Fitting a minibinder to the helical face of GreA

The surface this binder covered in the models was a long helical stretch of the transcription elongation factor GreA, with a nonpolar patch at one end. Small alanine and glycine residues left room for a helix to lie close, while charged side chains offered partners for salt bridges. Every structure and outcome here is a computed prediction, with no measured affinity behind it.

The target sequence: MTEKVKLTKTGYQKLQEELRDLIDNQRAEIKVQLAEARAQGDLSENADYDAARTRQAEVEGRIIEIEGILNWCEVIEDSPKNSKKIGLGSIVKIKIIASGEIETYMITGTTEADPIDNKISNICPLGMALIGKKVGDVVDVKTKVPYNVEVIEISINK

The starting minibinder, 94 residues long: GGGEEDIFEEYIEEDEEEFDKNKKLYYEIVKEVEKIMIEKIKKRYANSAFMAFMFMEKMDRTVIIYIMLNAKKFKSKEELLEKIVEILEELLNQ

The two are predicted to dock like this:
Amino acid sequence: MTEKVKLTKTGYQKLQEELRDLIDNQRAEIKVQLAEARAQGDLSENADYDAARTRQAEVEGRIIEIEGILNWCEVIEDSPKNSKKIGLGSIVKIKIIASGEIETYMITGTTEADPIDNKISNICPLGMALIGKKVGDVVDVKTKVPYNVEVIEISINK
Amino acid sequence: GGGEEDIFEEYIEEDEEEFDKNKKLYYEIVKEVEKIMIEKIKKRYANSAFMAFMFMEKMDRTVIIYIMLNAKKFKSKEELLEKIVEILEELLNQ
């Protein structure tokens, strides 16, 4: 692994808060749920016990995932330039994660969309995925063949 | 202490022992899984270190979840490891 995942300071802090909640609150809650479910009856036919065990596994899996991200990431500063959100009229530079290709689009309303001029509609799959996102966000574009893009830069026309 | 309270405490102790056993098993198995899978992951995502990293995180999450739900179903660590690698190879090829 030669490249590190970049997170803003705000993004890093949000993951730390989630991790703390998983460890301090959710683990304790699950411990009680498991014991209460077992007190109700036979484990082999106990749906409440099975559900609690599934939740436990999912919580531990999320903890592992967050710990891995936080341990491997590079923290970058939040900046006013990087904190702006994509909206109508935004010019957005993105990186197609699978290929590494860099593309630039202007997000427009439906009547102004023109693929030849790199103007995409805010209602197409890519446009919808990008609206409201910020520099540094990794965005899942939900098409028949889903793909991920990273928001590299946001500017305005002119 | 009535009998119900003693049983409840026994359940908590048993659940904690199983949890600790599964976590220990996870750390043992995940090291071997990473060794087996690392070159396959790099080949699959040769053009993106980011995608390779994201799959490795998904892989570790998959391993702990599977162990916590299924470890008791296996007679040996080797059988469990083989099944986990099979699942991960299928996931990698999606």

The binder's first helix set Phe8 and Tyr11 against target Ala35 and paired its acidic side chains with target Lys31, Arg38 and Arg53. Its second helix lay across target Ala57 and Gly61 and reached target Val5, Ile69 and Trp72. Each mutant carried two edits and was compared with the baseline, the best design up to that point.

With Glu18Pro and Ala49Gln in place, the target was predicted to be engaged far worse than by the baseline. Binder Glu18 had formed a salt bridge with target Arg53, which proline only grazed. Binder Ala49 had rested on target Glu3, whereas glutamine just brushed target Met1 and Thr2. The binder shifted, and its Phe8 and Tyr11 left target Ala35. Proline removes both a charge and a helical backbone hydrogen bond, so it may have unsettled the first helix.

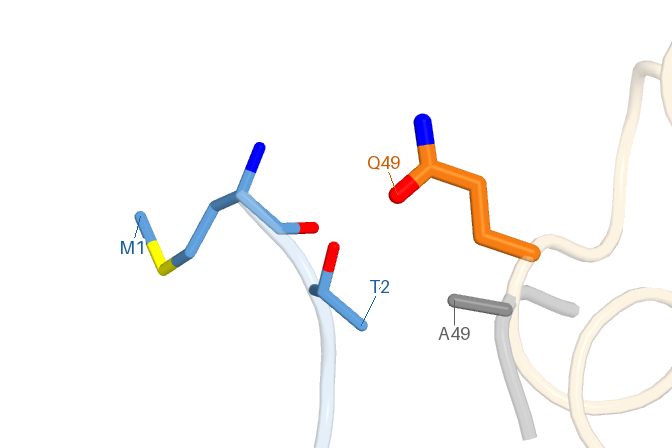
Ala49Gln near target Met1 and Thr2, with the old binder laid onto the new pose, the old side chain gray, the new one orange and target residues blue. The close-ups each come from a single predicted structure, whose polar contacts are dashed; only those that persist from model to model count as bonds in the text.

The sequence containing Tyr26His and Asn47Lys bound more loosely in the prediction. Binder Tyr26 had leaned on target Ile64, and the smaller, more polar histidine hardly reached it. Binder position 47, in a loop, had no lasting contact either way. Poorer cover for the nonpolar isoleucine was a plausible cause, though binder Phe53 also lost target Ile69.

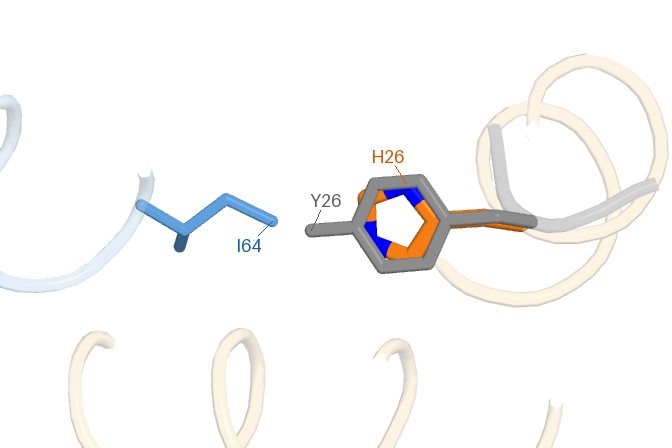
Tyr26His beside target Ile64.

The mutant with Glu16Ser and Asn47Phe showed a large loss of predicted affinity. Binder Glu16 had lain against target Lys31 and paired with its charge, while binder Asn47 had no regular partner. The mutant could not be placed reliably, so its contacts were unknown, but a short, neutral serine cannot supply that salt bridge.

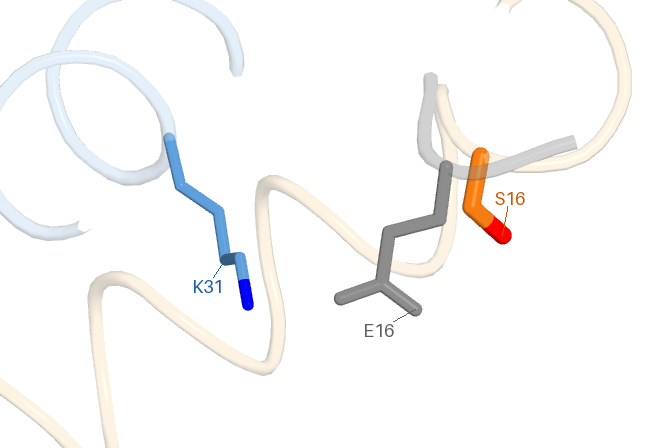
Glu16Ser laid onto the earlier pose, with target Lys31.

The Phe53Leu and Ile64Ala mutant was expected to be much less able to bind. Binder Phe53 had spanned target Val5, Ile69 and Trp72, and binder Ile64 had met Glu60 and Ile64 of the target. No dependable complex emerged. Shrinking both side chains probably took too much nonpolar surface from the second helix.

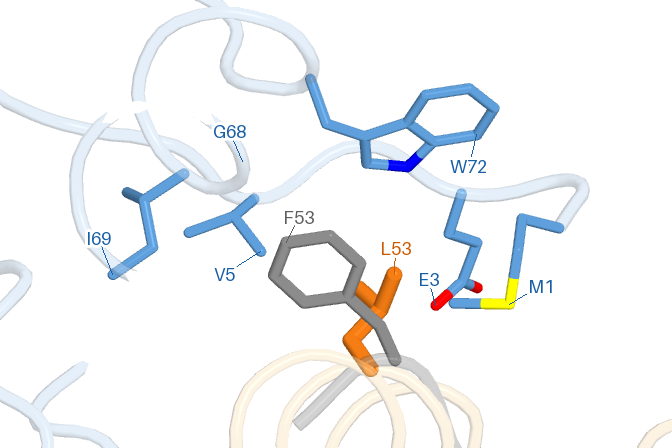
Phe53Leu laid onto the earlier pose, with target Met1, Glu3, Val5, Gly68, Ile69 and Trp72.

Versus the baseline, Glu16Phe with Phe50Leu was predicted to bind far worse. The first edit removed the charge facing target Lys31, and the second removed a ring that had rested on target Val5. The binder's placement became uncertain. A second failure involving binder Glu16 suggested that its charge mattered, although neither mutant tested it alone.

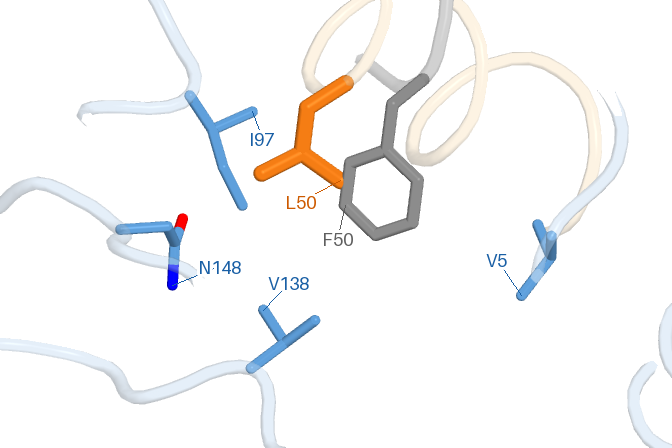
Phe50Leu laid onto the earlier pose, with target Val5, Ile97, Val138 and Asn148.

With Glu57Tyr and Leu69Val in place, modelled binding was far weaker. Binder Glu57 had sat against target Gly68, while tyrosine lay on target Glu65 and Ile69 and hydrogen-bonded to the former. But binder Phe53 lost target Val5 and Ile69, and the shorter Val69 only skimmed target Ala57, where leucine had fitted snugly. The new hydrogen bond apparently could not repay the lost packing.

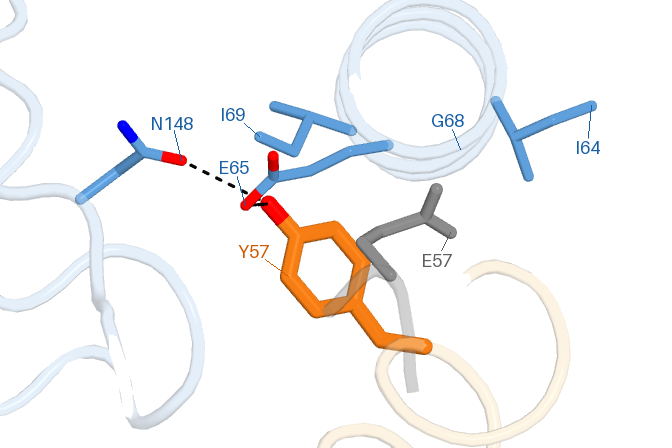
Glu57Tyr among target Ile64, Glu65, Gly68 and Ile69.

The sequence containing Gly2Leu and Lys23Tyr was predicted to bind more tightly, and it became the baseline. Binder Lys23 had made a salt bridge with target Glu60 but also sat near the positive target Arg27. Tyrosine kept hold of Glu60 through a hydrogen bond and packing, without the charge repulsion. That seemed the likelier source of the gain, since binder position 2 made no steady contact before or after. The improvement came despite binder Phe53 losing target Ile69.

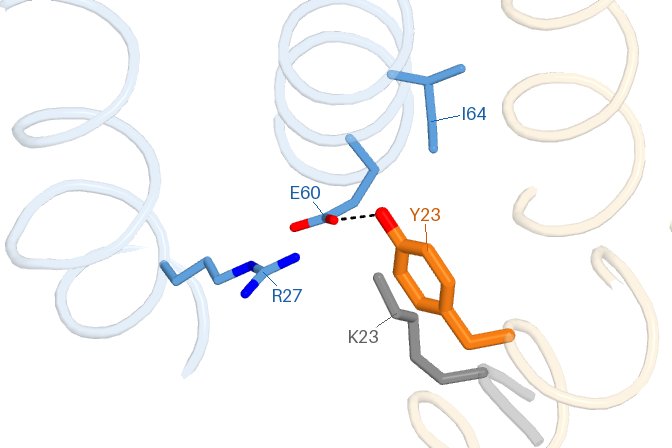
Lys23Tyr with target Arg27, Glu60 and Ile64.

Adding Glu16Met and Met68Leu to this baseline gave a large drop in predicted affinity. Methionine could not replace the salt bridge to target Lys31. Binder Met68 had stretched over target Gln56, Ala57 and Glu60, a surface that branched leucine may fit less well. Without a trustworthy model of the complex, both explanations stayed tentative.

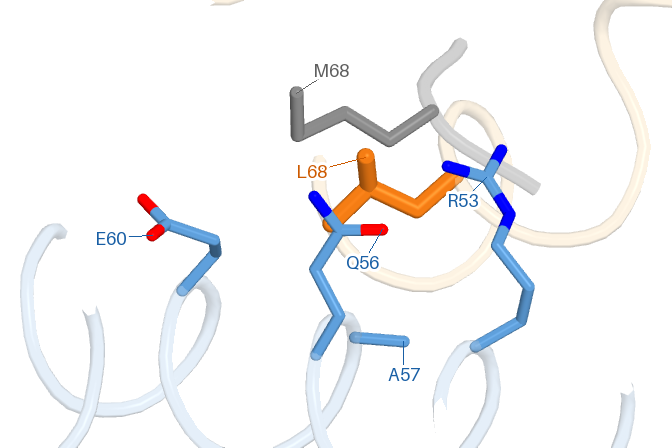
Met68Leu with target Arg53, Gln56, Ala57 and Glu60.

Tyr11Gln and Glu16Ala were predicted to leave the binder far less able to bind. Binder Tyr11 had covered target Ala35, Arg38 and Ala39, with a backbone hydrogen bond to Arg38, and glutamine kept none of this. Binder Ala16 still touched target Lys31 but had no charge to offer. The binder moved, and its Phe8 and Ile12 came off target Ala35, as if the first helix had lost its anchors.

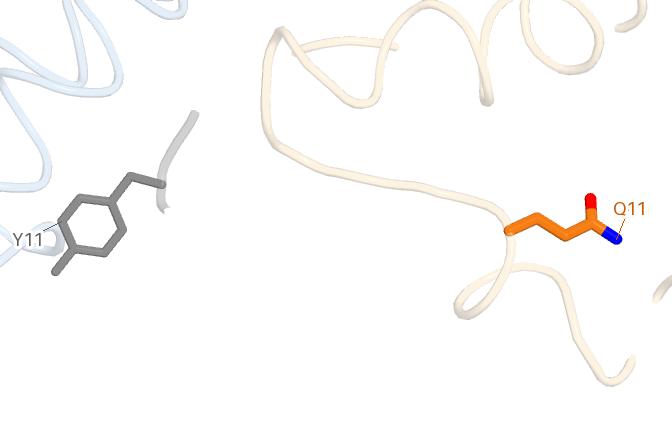
Tyr11Gln, with the old binder laid onto the new pose.

Against the baseline, Met51Phe with Met68Gln was computed to bind much worse. Binder Met51 had no stable contact at this stage, whereas Met68 lay across target Gln56, Ala57 and Glu60. The mutant found no convincing position. Glutamine has roughly methionine's reach, but its polar tip is costly to shield from water, which may have mattered here.

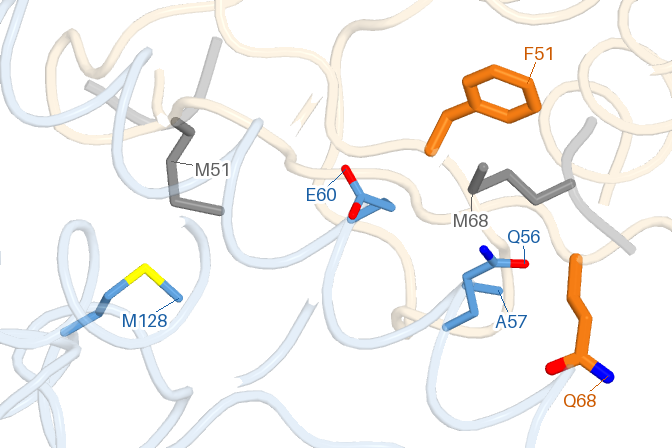
Met68Gln and Met51Phe laid onto the earlier pose, with target Gln56, Ala57, Glu60 and Met128.

With Tyr11Trp and Glu18Arg in place, the target was engaged far less well in the prediction. Neither new side chain held on to it, and the binder shifted, taking its Phe8 and Ile12 away from target Ala35. Arginine put a positive charge where target Arg53 had had a negative partner, and tryptophan may have been too bulky for tyrosine's place by target Arg38.

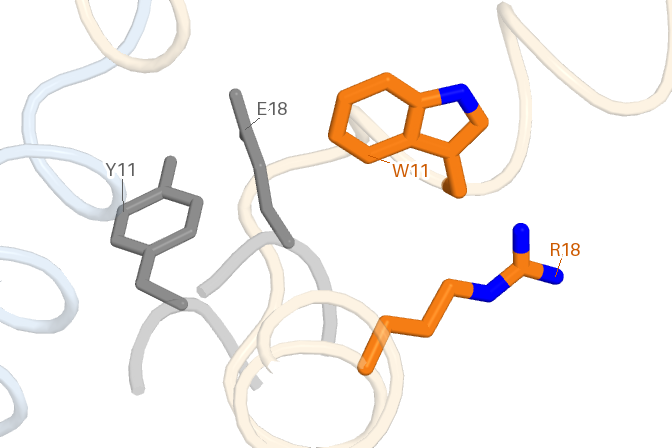
Tyr11Trp and Glu18Arg, with the old binder laid onto the new pose.

The sequence containing Glu18Asp and Phe19Met was modelled as binding much more loosely. Aspartate kept the charge but lost the bridge to target Arg53, perhaps because it is one carbon shorter. Binder Phe19 had pressed against target Arg27 and Glu60, while methionine merely grazed target Gln56. In the shifted pose, binder Tyr27 and Val30 reached target Ile64, but binder Phe8 and Tyr11 left target Ala35.

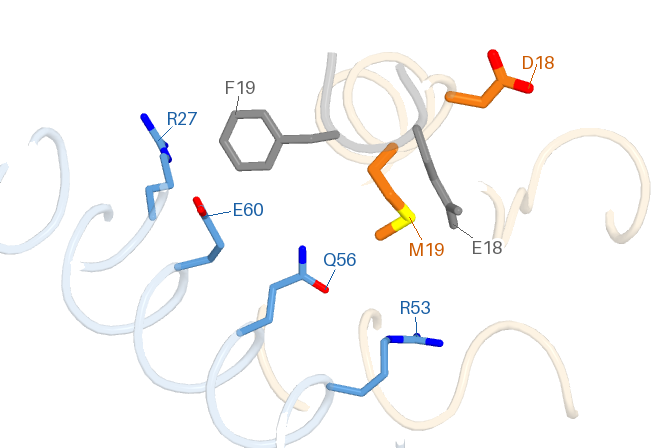
Phe19Met and Glu18Asp with target Arg27, Arg53, Gln56 and Glu60.

The Phe50Leu and Phe53Tyr mutant came out about level in predicted affinity, and the baseline stayed. In this baseline, binder Phe50 only brushed target Glu3 and Val5, and leucine did likewise. Binder Tyr53 kept the ring's contacts with target Val5 and Trp72, adding target Met1 and a hydrogen bond to the backbone of target Gly68. The patch seemed to accept either ring, though the extra contacts brought no clear benefit.

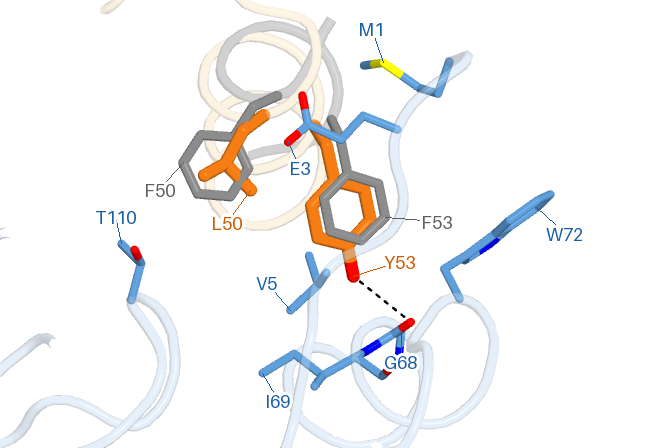
Phe53Tyr and Phe50Leu with target Met1, Glu3, Val5, Gly68 and Trp72.

Glu18Met and Phe53Glu were expected to leave the binder much less able to bind. One edit removed the charge paired with target Arg53, and the other put a carboxylate in place of the ring on target Val5 and Trp72. No reliable arrangement was found, and either mismatch could have been responsible.

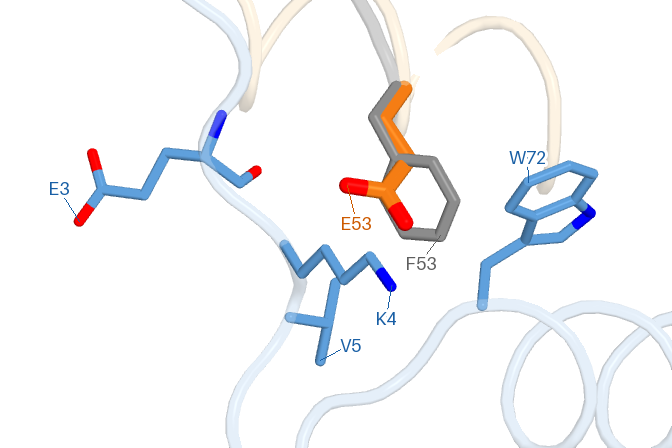
Phe53Glu laid onto the earlier pose, with target Glu3, Lys4, Val5 and Trp72.

Versus the baseline, Ile7Val with Glu57Ala was predicted to bind better, and both edits were carried forward. Binder position 7 had no persistent contact in either form. Binder Glu57 had lain on target Gly68, while alanine settled against target Trp72. Binder Ala52, Met56 and Asp15 gained packing on target Met1, Trp72 and Arg38 respectively, although binder Tyr11 lost its backbone hydrogen bond. A small, helix-favoring residue may have let the second helix seat better than glutamate or the bulky tyrosine had.

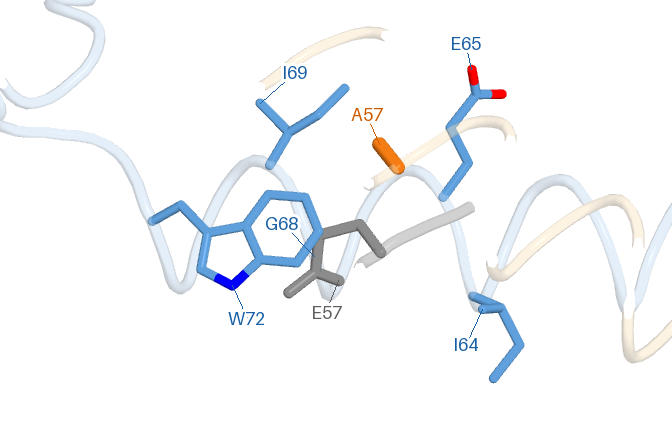
Glu57Ala with target Ile64, Glu65, Gly68, Ile69 and Trp72.

With Phe50Gln and Met68Leu in place, predicted binding fell far below the new baseline. Binder Phe50 had by now settled on target Val5 and Val138. Glutamine kept the first but traded the second for target Gly136, hydrogen-bonding to its backbone. Binder Leu68 kept the backbone hydrogen bond to target Arg53 and most of methionine's contacts, but lost target Gln56. These modest local changes did not explain so large a loss, which may have reflected binder Phe8 and Tyr11 losing packing farther away.

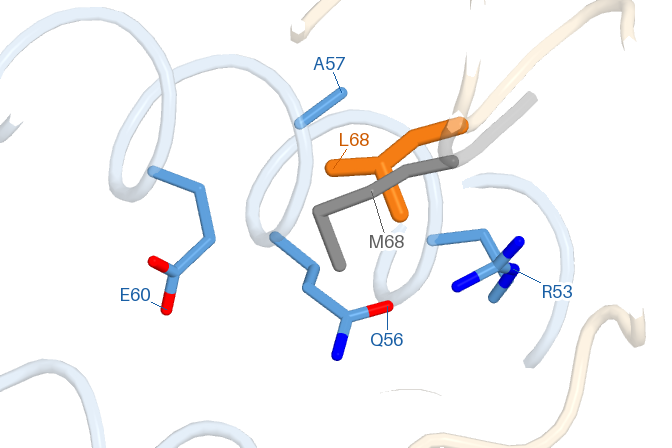
Met68Leu beside target Arg53, Gln56, Ala57 and Glu60.

The sequence containing Glu14Asp and Glu18Asp was computed to bind far more loosely. The binder's two glutamates had bridged to target Arg38 and Arg53 respectively, and neither aspartate kept a steady contact. Binder Phe8 and Tyr11 lost packing too, and new contacts around target Ile64 did not compensate. Since the charges were unchanged, reach appeared to be what was missing.

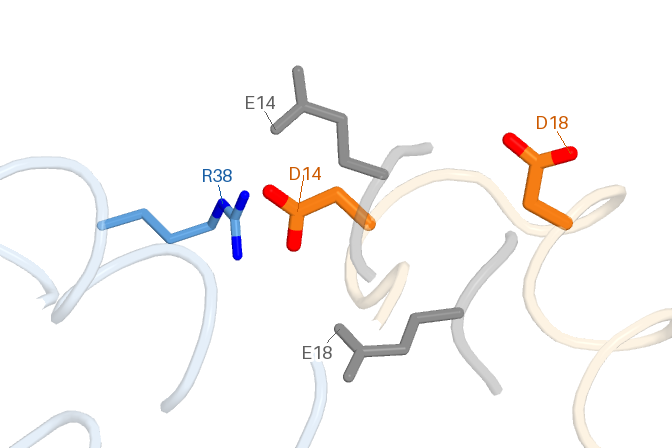
Glu18Asp and Glu14Asp with target Arg38, the old binder laid onto the new pose.

The best design overall carried Gly2Leu, Ile7Val, Lys23Tyr and Glu57Ala. It was predicted to bind better than the start, with a confidently modelled interface.

Its sequence: GLGEEDVFEEYIEEDEEEFDKNYKLYYEIVKEVEKIMIEKIKKRYANSAFMAFMFMAKMDRTVIIYIMLNAKKFKSKEELLEKIVEILEELLNQ

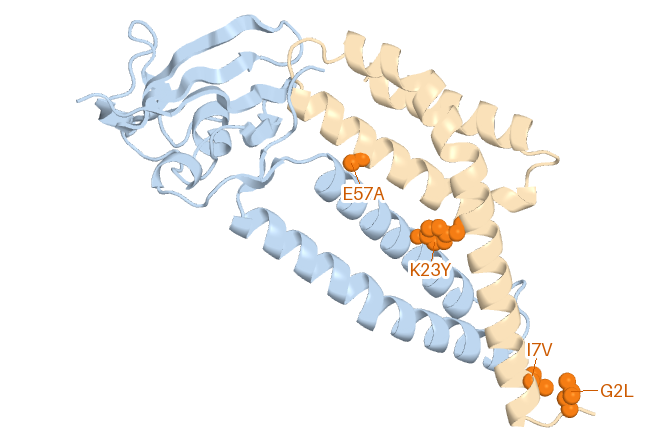
The whole final complex, with the target pale blue, the binder pale orange and side chains that differ from the start as orange spheres.

On the binder's first helix, the predictions favored acidic side chains with enough reach: Glu14 and Asp15 at target Arg38, Glu16 at target Lys31, and Glu18 at target Arg53. They also favored keeping binder Phe8, Tyr11, Phe19 and Tyr26 as aromatic packing surfaces, with a neutral tyrosine at position 23, where the target presented opposite charges close together.

On the second helix, they favored nonpolar binder Ile64, Ile65, Met68 and Leu69 around target Ala57, Glu60 and Gly61. The patch at target Val5 and Trp72 suited an aromatic ring at binder position 53 and a small alanine at 57, with binder Phe50 and Met51 extending the cover to target Val138. Because edits came in pairs, each single preference remained an inference. The predictions consistently went against mutants that shortened or neutralized the first helix's bridging glutamates, replaced Tyr11 or Met68, or trimmed Ile64 or Leu69 of the binder.